# Substitutions in a minibinder against a Weeksellaceae DUF4375 domain-containing protein

Target sequence: MFRVFKKTKKIYEFTEKEVNFFREVIKLLPNRYHYLINQLNNDFLISFKPNDLNFKDWYSVQLNAKLEESYGNPNLGYFQLQNIFVFNKRSKKKEKIILSFLEGMFIGFFLEDIKFENYVLSQYDTSNLIEKHFKNDNEKEELLKIIRKVDKQKESQFDLEDTFKIELPEGDFYTIKNLGDGNYLAVDTQGVVYELLHDPYSVTKKADSINDL

Starting binder sequence: MSEAERRRAFLESYLRSQAGLILKLQRYVRRKSWDEDIRDVARDYIRKDPRWKRIVARYAEYLRGSLDPEVYERALDDVVDVALAVIARLERGR

Co-folded model of the target and the binder:
Amino acid sequence: MFRVFKKTKKIYEFTEKEVNFFREVIKLLPNRYHYLINQLNNDFLISFKPNDLNFKDWYSVQLNAKLEESYGNPNLGYFQLQNIFVFNKRSKKKEKIILSFLEGMFIGFFLEDIKFENYVLSQYDTSNLIEKHFKNDNEKEELLKIIRKVDKQKESQFDLEDTFKIELPEGDFYTIKNLGDGNYLAVDTQGVVYELLHDPYSVTKKADSINDL
Amino acid sequence: MSEAERRRAFLESYLRSQAGLILKLQRYVRRKSWDEDIRDVARDYIRKDPRWKRIVARYAEYLRGSLDPEVYERALDDVVDVALAVIARLERGR
Repeated sequence: MFRVFKKTKKIYEFTEKEVNFFREVIKLLPNRYHYLINQLNNDFLISFKPNDLNFKDWYSVQLNAKLEESYGNPNLGYFQLQNIFVFNKRSKKKEKIILSFLEGMFIGFFLEDIKFENYVLSQYDTSNLIEKHFKNDNEKEELLKIIRKVDKQKESQFDLEDTFKIELPEGDFYTIKNLGDGNYLAVDTQGVVYELLHDPYSVTKKADSINDL
Repeated sequence: MSEAERRRAFLESYLRSQAGLILKLQRYVRRKSWDEDIRDVARDYIRKDPRWKRIVARYAEYLRGSLDPEVYERALDDVVDVALAVIARLERGR
């Protein structure tokens, strides 16, 4: 008897009690977060499972895709509410809770104990609550601060919109042009222009600024 | 640092700078069937998406074999692995 090996994690359907747990956790937070309560219902929250990319104590939430227009806001990006601590009867200590939101929708959480009745919500500490955003960093904004001004005649010669940071032993660089084959023109944090070649490896100054090219 | 490590570092640095692209992939893989392997879902999306296809092609050229099907498939697999690593880092709050 041969079977194709297939790895699956247990999927937990949200119970009303589990949905209410997250509603009550949000109620512990400042009023500016209470808009997040409306989505925490059994029509929108379908199931959860261990996160496929992170297993220990991280969980992914399955949402009802038909209701995403009701609760989604693309302007919110990805953020987490961190440093929520609630007493757990089993461990006898305040345990960390993290809530994850993608476009404002509840897509994941961190809990050390998924037996939700063990948490005593009256015994909590949110005094150090953090709202942590994971926006695309602003590598374009950082580049623009470094180069300050690009002559308009030169802007079409460079790929400033597609800039990204390269961290090398010689320093940090922001790309301004793709040279092909994994090679780049870039600026360092002082705006000095370098040619970055990887084979053979070299980091060579080409100009004092992008405007001198 | 080995050449393979440099190639991965360049790709990772690039993908970390592409939050719009990464968030769209994250949304897609999180909406897909619970029954499917997340890597297979991500791979299928990346293989078909015009922007991701350009990334895979540029990375395959970096590996000096962009027209060789075996090199292209290795580049695709590497892009998938790095993209999921960026999502994992994001989801851990890092």

All structures and outcomes come from computational prediction, and none has been confirmed by experiment.

## Helix 2 and its neighbors

The first candidate combines A19G and R39V, and its computed effect on binding is positive. Binder position 19 gives up its packing against target N136. On helix 3, R39 had no lasting contact, whereas V39 packs against target R3, plausibly helped by the removal of a positive charge near that arginine. Both substitutions enter the working design.

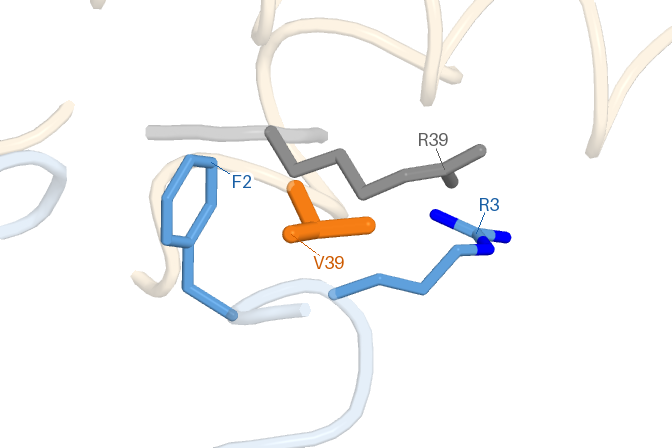
R39V beside target F2 and R3, with the old side chain in gray, the new one in orange and target residues in blue. Dashes in these pictures mark polar contacts in a single prediction; a bond that most other predictions lack is treated as absent in the text.

For L23E with R27W, the model predicts greatly impaired binding and finds no reliable placement. In the working design, L23 rests against target G77 and R27 forms a salt bridge with target E103. Exchanging them for an acid and a bulky ring may disturb the fit beside this acidic residue. The pair is discarded.

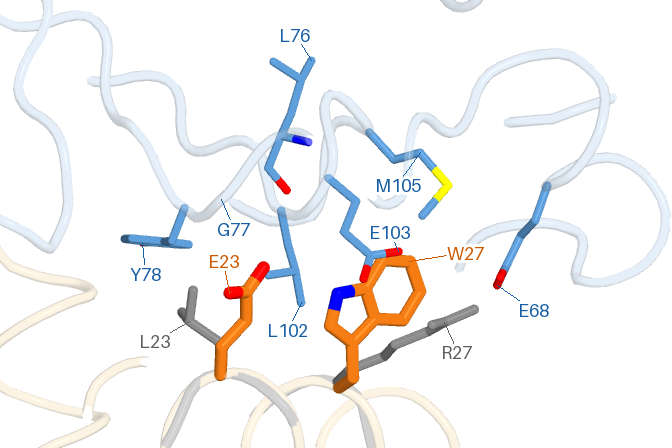
L23E and R27W overlaid on the earlier pose, near target E68, G77, Y78, L102 and E103.

With Y14F, S33D and I87R, predicted binding is much weaker, again without a dependable pose. Binder Y14 had no stable contact, S33 grazed target K49 and D52, and I87 packed against target L53. An aspartate near D52 or an arginine against the leucine could each be unfavorable. None is kept.

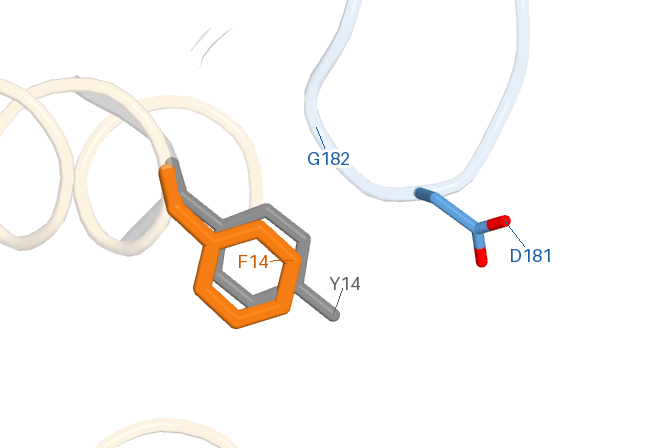
Y14F overlaid on the earlier pose, with target D181 and G182.

Computed against the working design, R6K, F10M and W34G are strongly negative for binding and are dropped. The complex is too uncertain to show new contacts. Binder R6 and F10 both lay against target Y201, while W34 covered target I11, S47 to K49 and S60 to Q62. Glycine removes that broad ring and tends to destabilize helices, making it the likeliest cause.

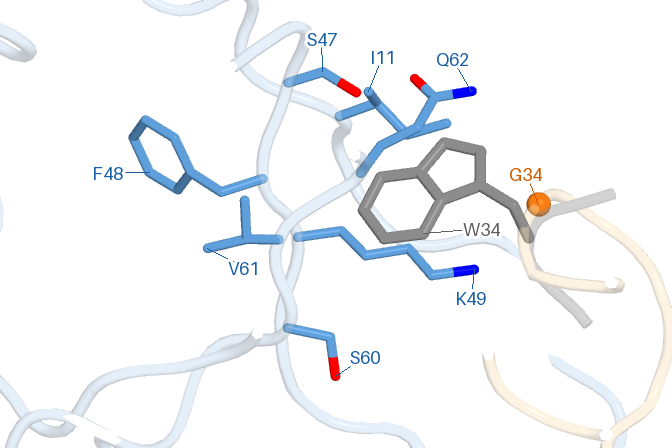
W34G overlaid on the earlier pose, facing target I11, S47 to K49 and S60 to Q62.

The model returns impaired binding for D37E, I38L and L84F. Binder position 37 loses a marginal contact with target F5. L38 keeps target D52 but trades L53 for V4, and F84 packs on target F2 where leucine had brushed L53. Withdrawal from target L53 may explain the decline, and the working design stays as it is.

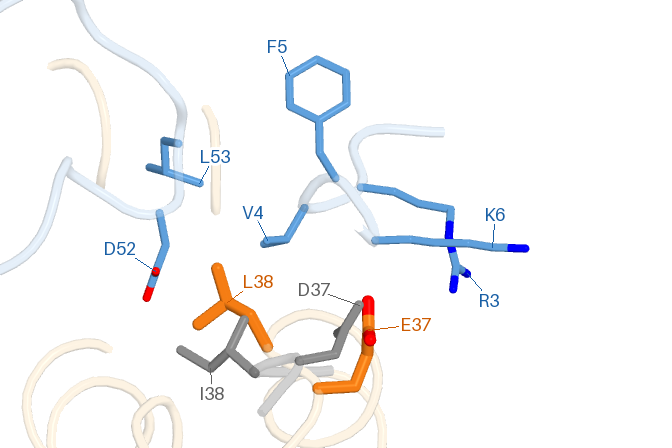
I38L and D37E with target R3 to K6, D52 and L53.

For W34S, L84Q and E91I, the prediction is far weaker binding with no trustworthy pose. Serine is too small to cover the tryptophan's patch. Isoleucine cannot reproduce the side-chain hydrogen bond from binder E91 to target N51, and glutamine puts a polar group near target L53. Any of these could contribute, and all are rejected.

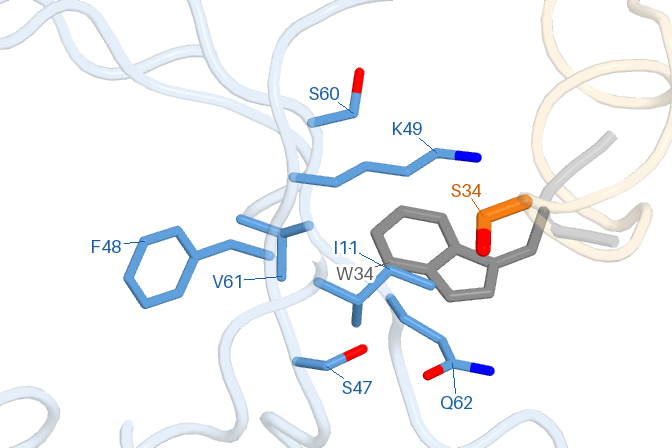
W34S overlaid on the earlier pose, opposite target I11, F48, K49 and S60 to Q62.

The computed outcome of E3D, R6K and R30H is positive for binding. Binder R30 only skimmed the target, whereas H30 hydrogen-bonds to the backbone of target V61 and packs against L63 and I107, suggesting that a compact polar ring suits this site. K6 retains target Y201 and adds a salt bridge to E170, while position 3 remains out of contact. The gain comes even though binder W34 loses its hydrogen bonds to target K49 and Q62. All three substitutions are carried forward.

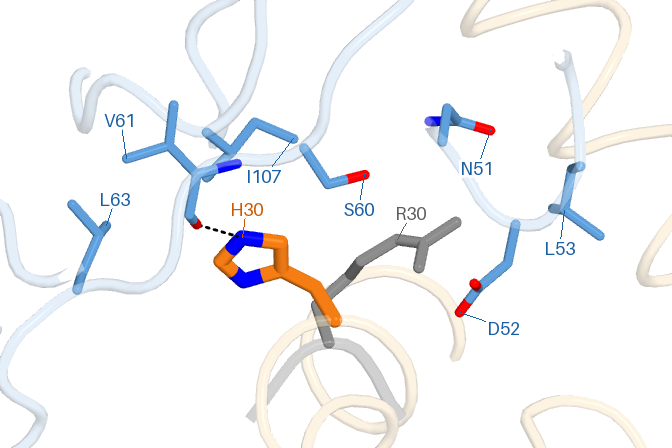
R30H with target N51 to L53, S60, V61, L63 and I107.

Modelled binding is essentially unaltered by L23N, R31Y and Y62M. Binder position 23 moves from target G77 to L102. Y31 replaces the salt bridge to target E68 with a hydrogen bond and packs on L63 and A65, while M62 abandons the tyrosine's contacts with target H198 and D199. Gains and losses may cancel, and the candidate is not adopted.

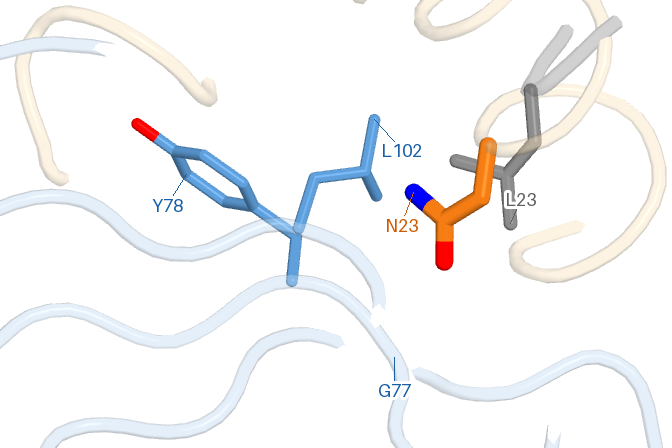
L23N with target G77, Y78 and L102.

## Helices 1, 4 and 5 and the adjoining surface

With R16K, I38T, L90Y and R92F, predicted binding falls sharply. Binder K16 loses the salt bridge to target E167, and T38 hydrogen-bonds to target D52 but leaves L53. Y90 keeps target F134 without Y78. F92 exchanges a hydrogen bond to target N54 for packing on N51, L53, F55 and W58, which apparently does not offset the losses. The set is discarded.

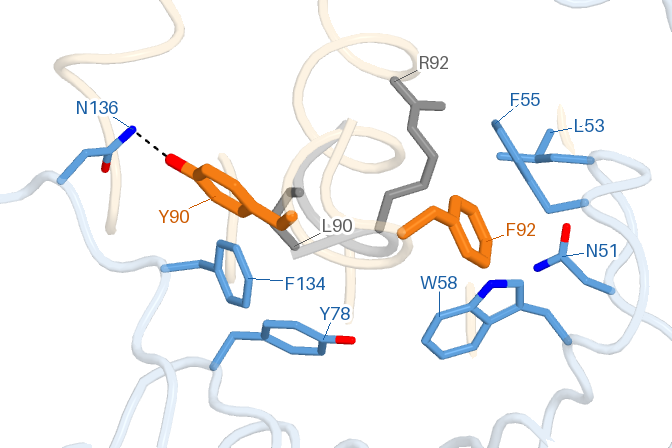
R92F and L90Y with target N51, L53, F55, W58, Y78 and F134.

In the calculation, F10M, G19E, Q26M and L90V together are positive for binding. Flexible M10 leaves target I166 and reaches L196 and L197 while keeping H198 and Y201. M26 offers a less polar side chain to the same target Y78 and L102, and V90 preserves packing on target Y78 and F134. Binder E19 and the unchanged I22 now also meet F134. Better nonpolar coverage is a reasonable explanation, though no single substitution can be credited. This becomes the working design.

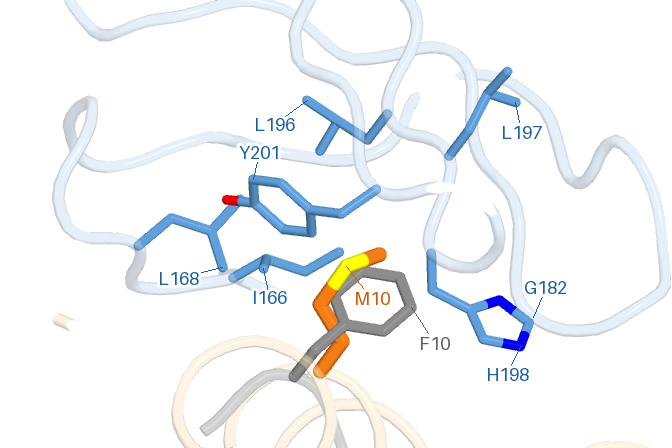
F10M with target I166, L168, L196 to H198 and Y201.

The model indicates impaired binding for Y14F, L23Q, D81E and L84K. Binder F14 packs more fully on target F164, but Q23 loses target F134 while keeping G77, Y78 and L102. K84 only grazes target L53, and E81 drifts away from target F2 and R3. Thinner packing on F134 and L53 may be responsible. The working design is retained.

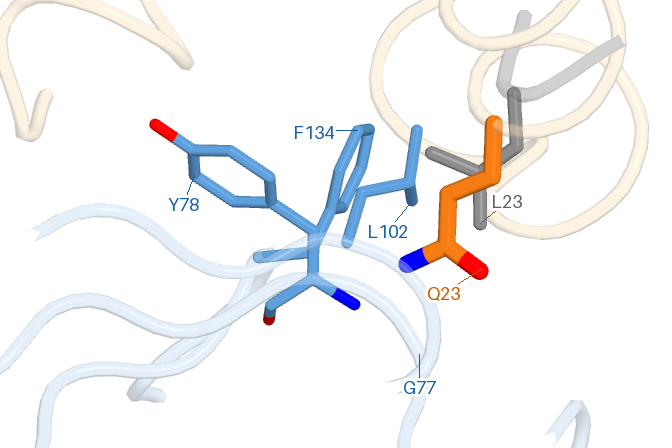
L23Q with target G77, Y78, L102 and F134.

Y59W with E61R leaves predicted binding about unchanged. Neither aromatic residue at binder position 59 engages the target. R61 forms a salt bridge with target D181, but binder R58 loses its own, so one arginine may simply replace another. The pair is not taken up.

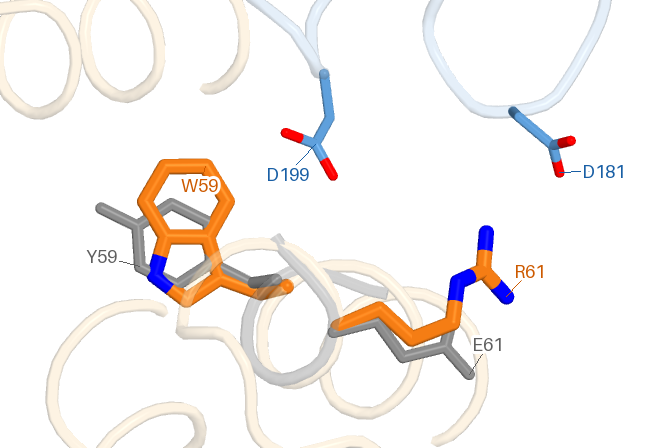
E61R and Y59W with target D181 and D199.

Computed against the working design, D81E, L84Y and I87V are negative for binding. Binder E81 gains a hydrogen bond to the backbone of target F2, and Y84 still packs on target L53. The shorter V87 no longer reaches L53, however, and binder A88 shifts from it to target F55. Reduced cover of that leucine is a plausible cause, and the substitutions are dropped.

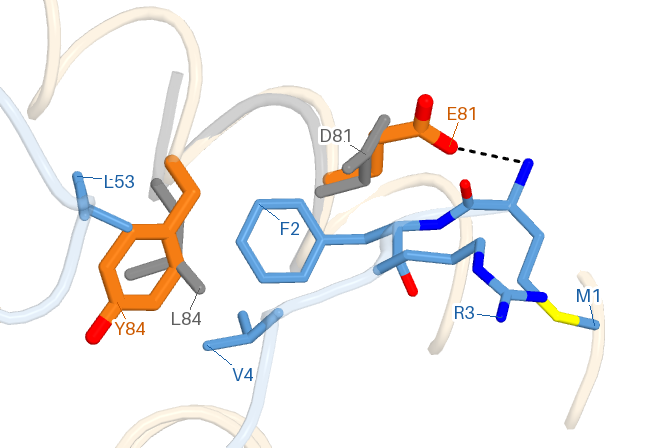
D81E and L84Y with target M1 to V4 and L53.

For W34E with E91M, the model gives greatly impaired binding. Of the tryptophan's broad patch, E34 retains only target Q62, with which it forms a hydrogen bond. M91 keeps the backbone hydrogen bond to target Q80 but loses the bond to N51. The result suggests that a polar contact cannot replace the ring's packing, although position 91 may share the blame. Neither is kept.

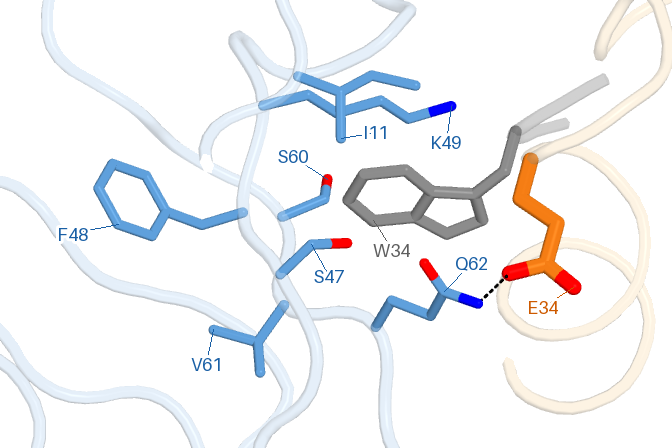
W34E with target I11, S47 to K49 and S60 to Q62.

With R7M, A9V and I87E, predicted binding is much weaker. Binder position 7 loses a faint contact with target H198, and position 9 remains marginal to target E167. E87 scarcely meets target L53, and binder L84 and A88 also come away from it. A charge against this nonpolar side chain seems the likeliest problem. The candidate is rejected.

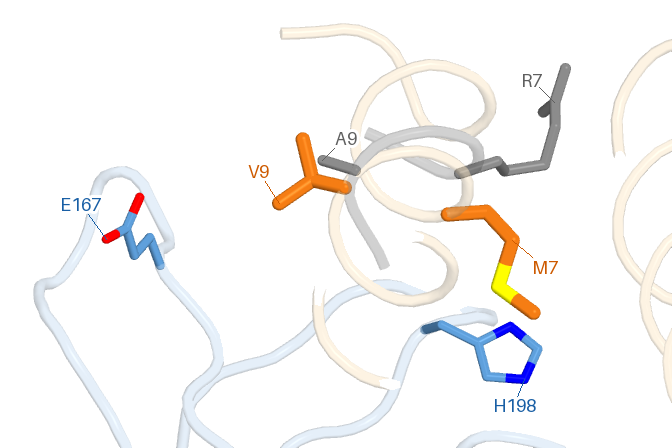
R7M and A9V with target E167 and H198.

## The binder's termini and the helix 2 face

The computed effect of M1S with R92P is strongly negative for binding. Binder S1 loses the methionine's packing on target P169, and nearby K6 loses its salt bridge to target E170. P92 packs on target F55 but gives up the hydrogen bond to N54, and proline may also distort the end of helix 5. Either terminus could account for the decline, and both stay as they were.

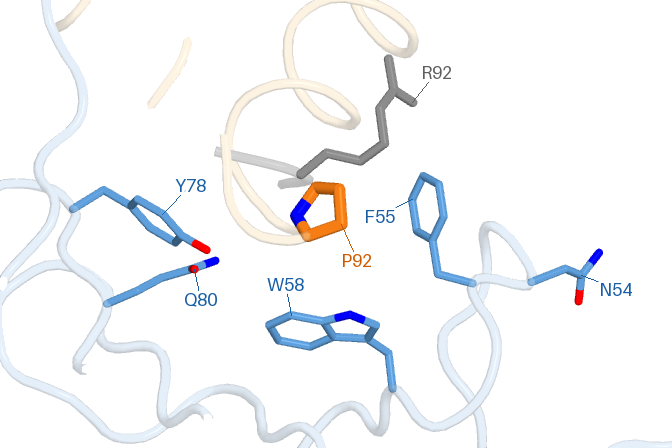
R92P with target N54, F55, W58, Y78 and Q80.

The model reports essentially unaltered binding for S13Q, Y14F and R27L. Binder Q13 adds target F164 to its contact with I166, and F14 remains peripheral. L27 keeps target L102 but forfeits the salt bridges to E68 and E103, which therefore appear dispensable in this combination. Binder L84 and I87 also leave target L53, so that loss does not always carry a net cost. The working design is unchanged.

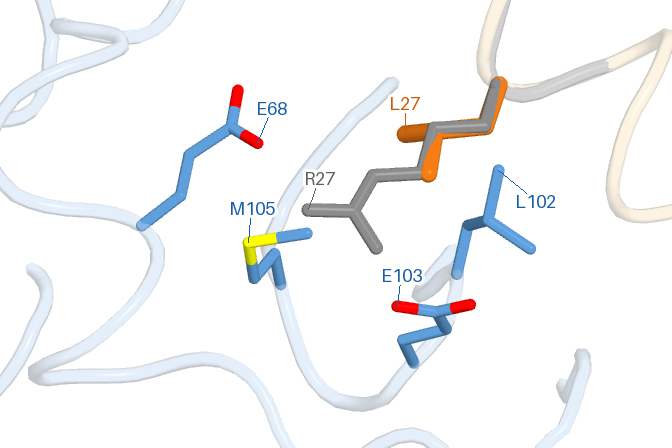
R27L with target E68, L102, E103 and M105.

For L23A with R74E, predicted binding is weaker. Binder L23 lay across target G77, Y78, L102 and F134, whereas alanine only grazes L102. Position 74 has no lasting contact in either form, so lost packing is the simpler explanation, though an indirect charge effect is possible. The pair is discarded.

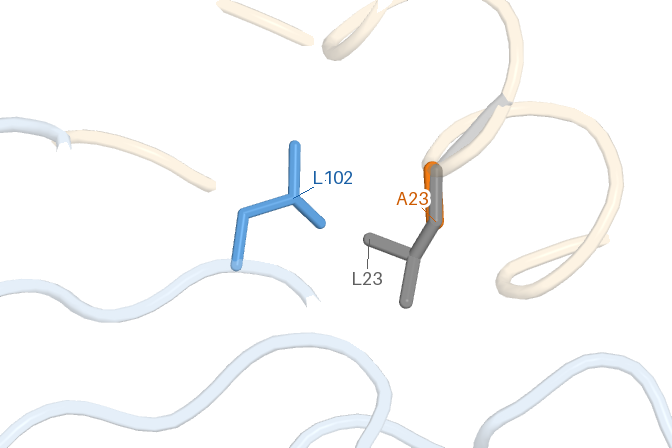
L23A beside target L102, with the old binder overlaid on the new pose.

## The complete interface

The best design overall carries E3D, R6K, F10M, A19E (by way of glycine), Q26M, R30H, R39V and L90V. Its predicted binding is far better than that of the starting binder, and its interface is modelled with confidence.

Final binder sequence: MSDAEKRRAMLESYLRSQEGLILKLMRYVHRKSWDEDIVDVARDYIRKDPRWKRIVARYAEYLRGSLDPEVYERALDDVVDVALAVIARVERGR

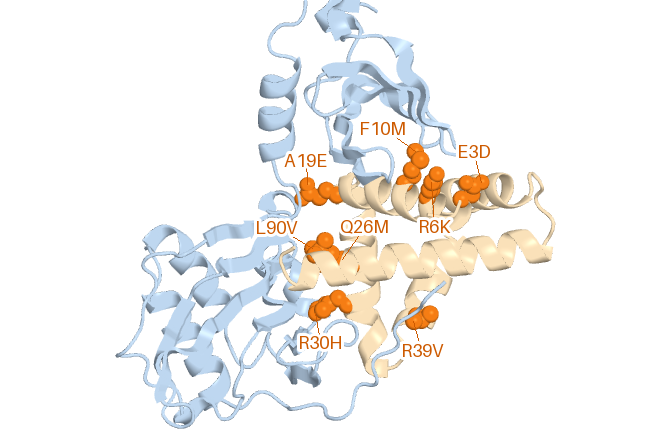
The final complex, with the target in pale blue, the binder in pale orange and side chains that differ from the start as orange spheres.

The predictions favor a large aromatic side chain at binder position 34, spread over target I11, F48, K49 and S60 to Q62. Every candidate with glycine, serine or glutamate there fares far worse, although each carries other changes. Around target L53, they favor the branched nonpolar side chains of binder I38, L84 and I87, and a charge at position 87 is best avoided.

Target Y78, L102 and F134 appear to suit moderately sized nonpolar residues, supplied by binder L23, M26 and V90. Position 23 has some latitude, since a candidate containing asparagine holds level, but none with glutamate, glutamine or alanine does. The favored combinations also place histidine at binder position 30 against target V61, L63 and I107, methionine at 10 against target L196 to H198 and Y201, lysine at 6 near target E170, and valine at 39 beside target R3.

At the end of helix 5, the predictions favor keeping binder E91 and R92 as hydrogen-bond partners for target N51 and N54, and avoiding nonpolar replacements or proline. Individual salt bridges from binder positions 27, 31 and 58 appear more negotiable, and an added polar contact is not expected to compensate for losing broad packing.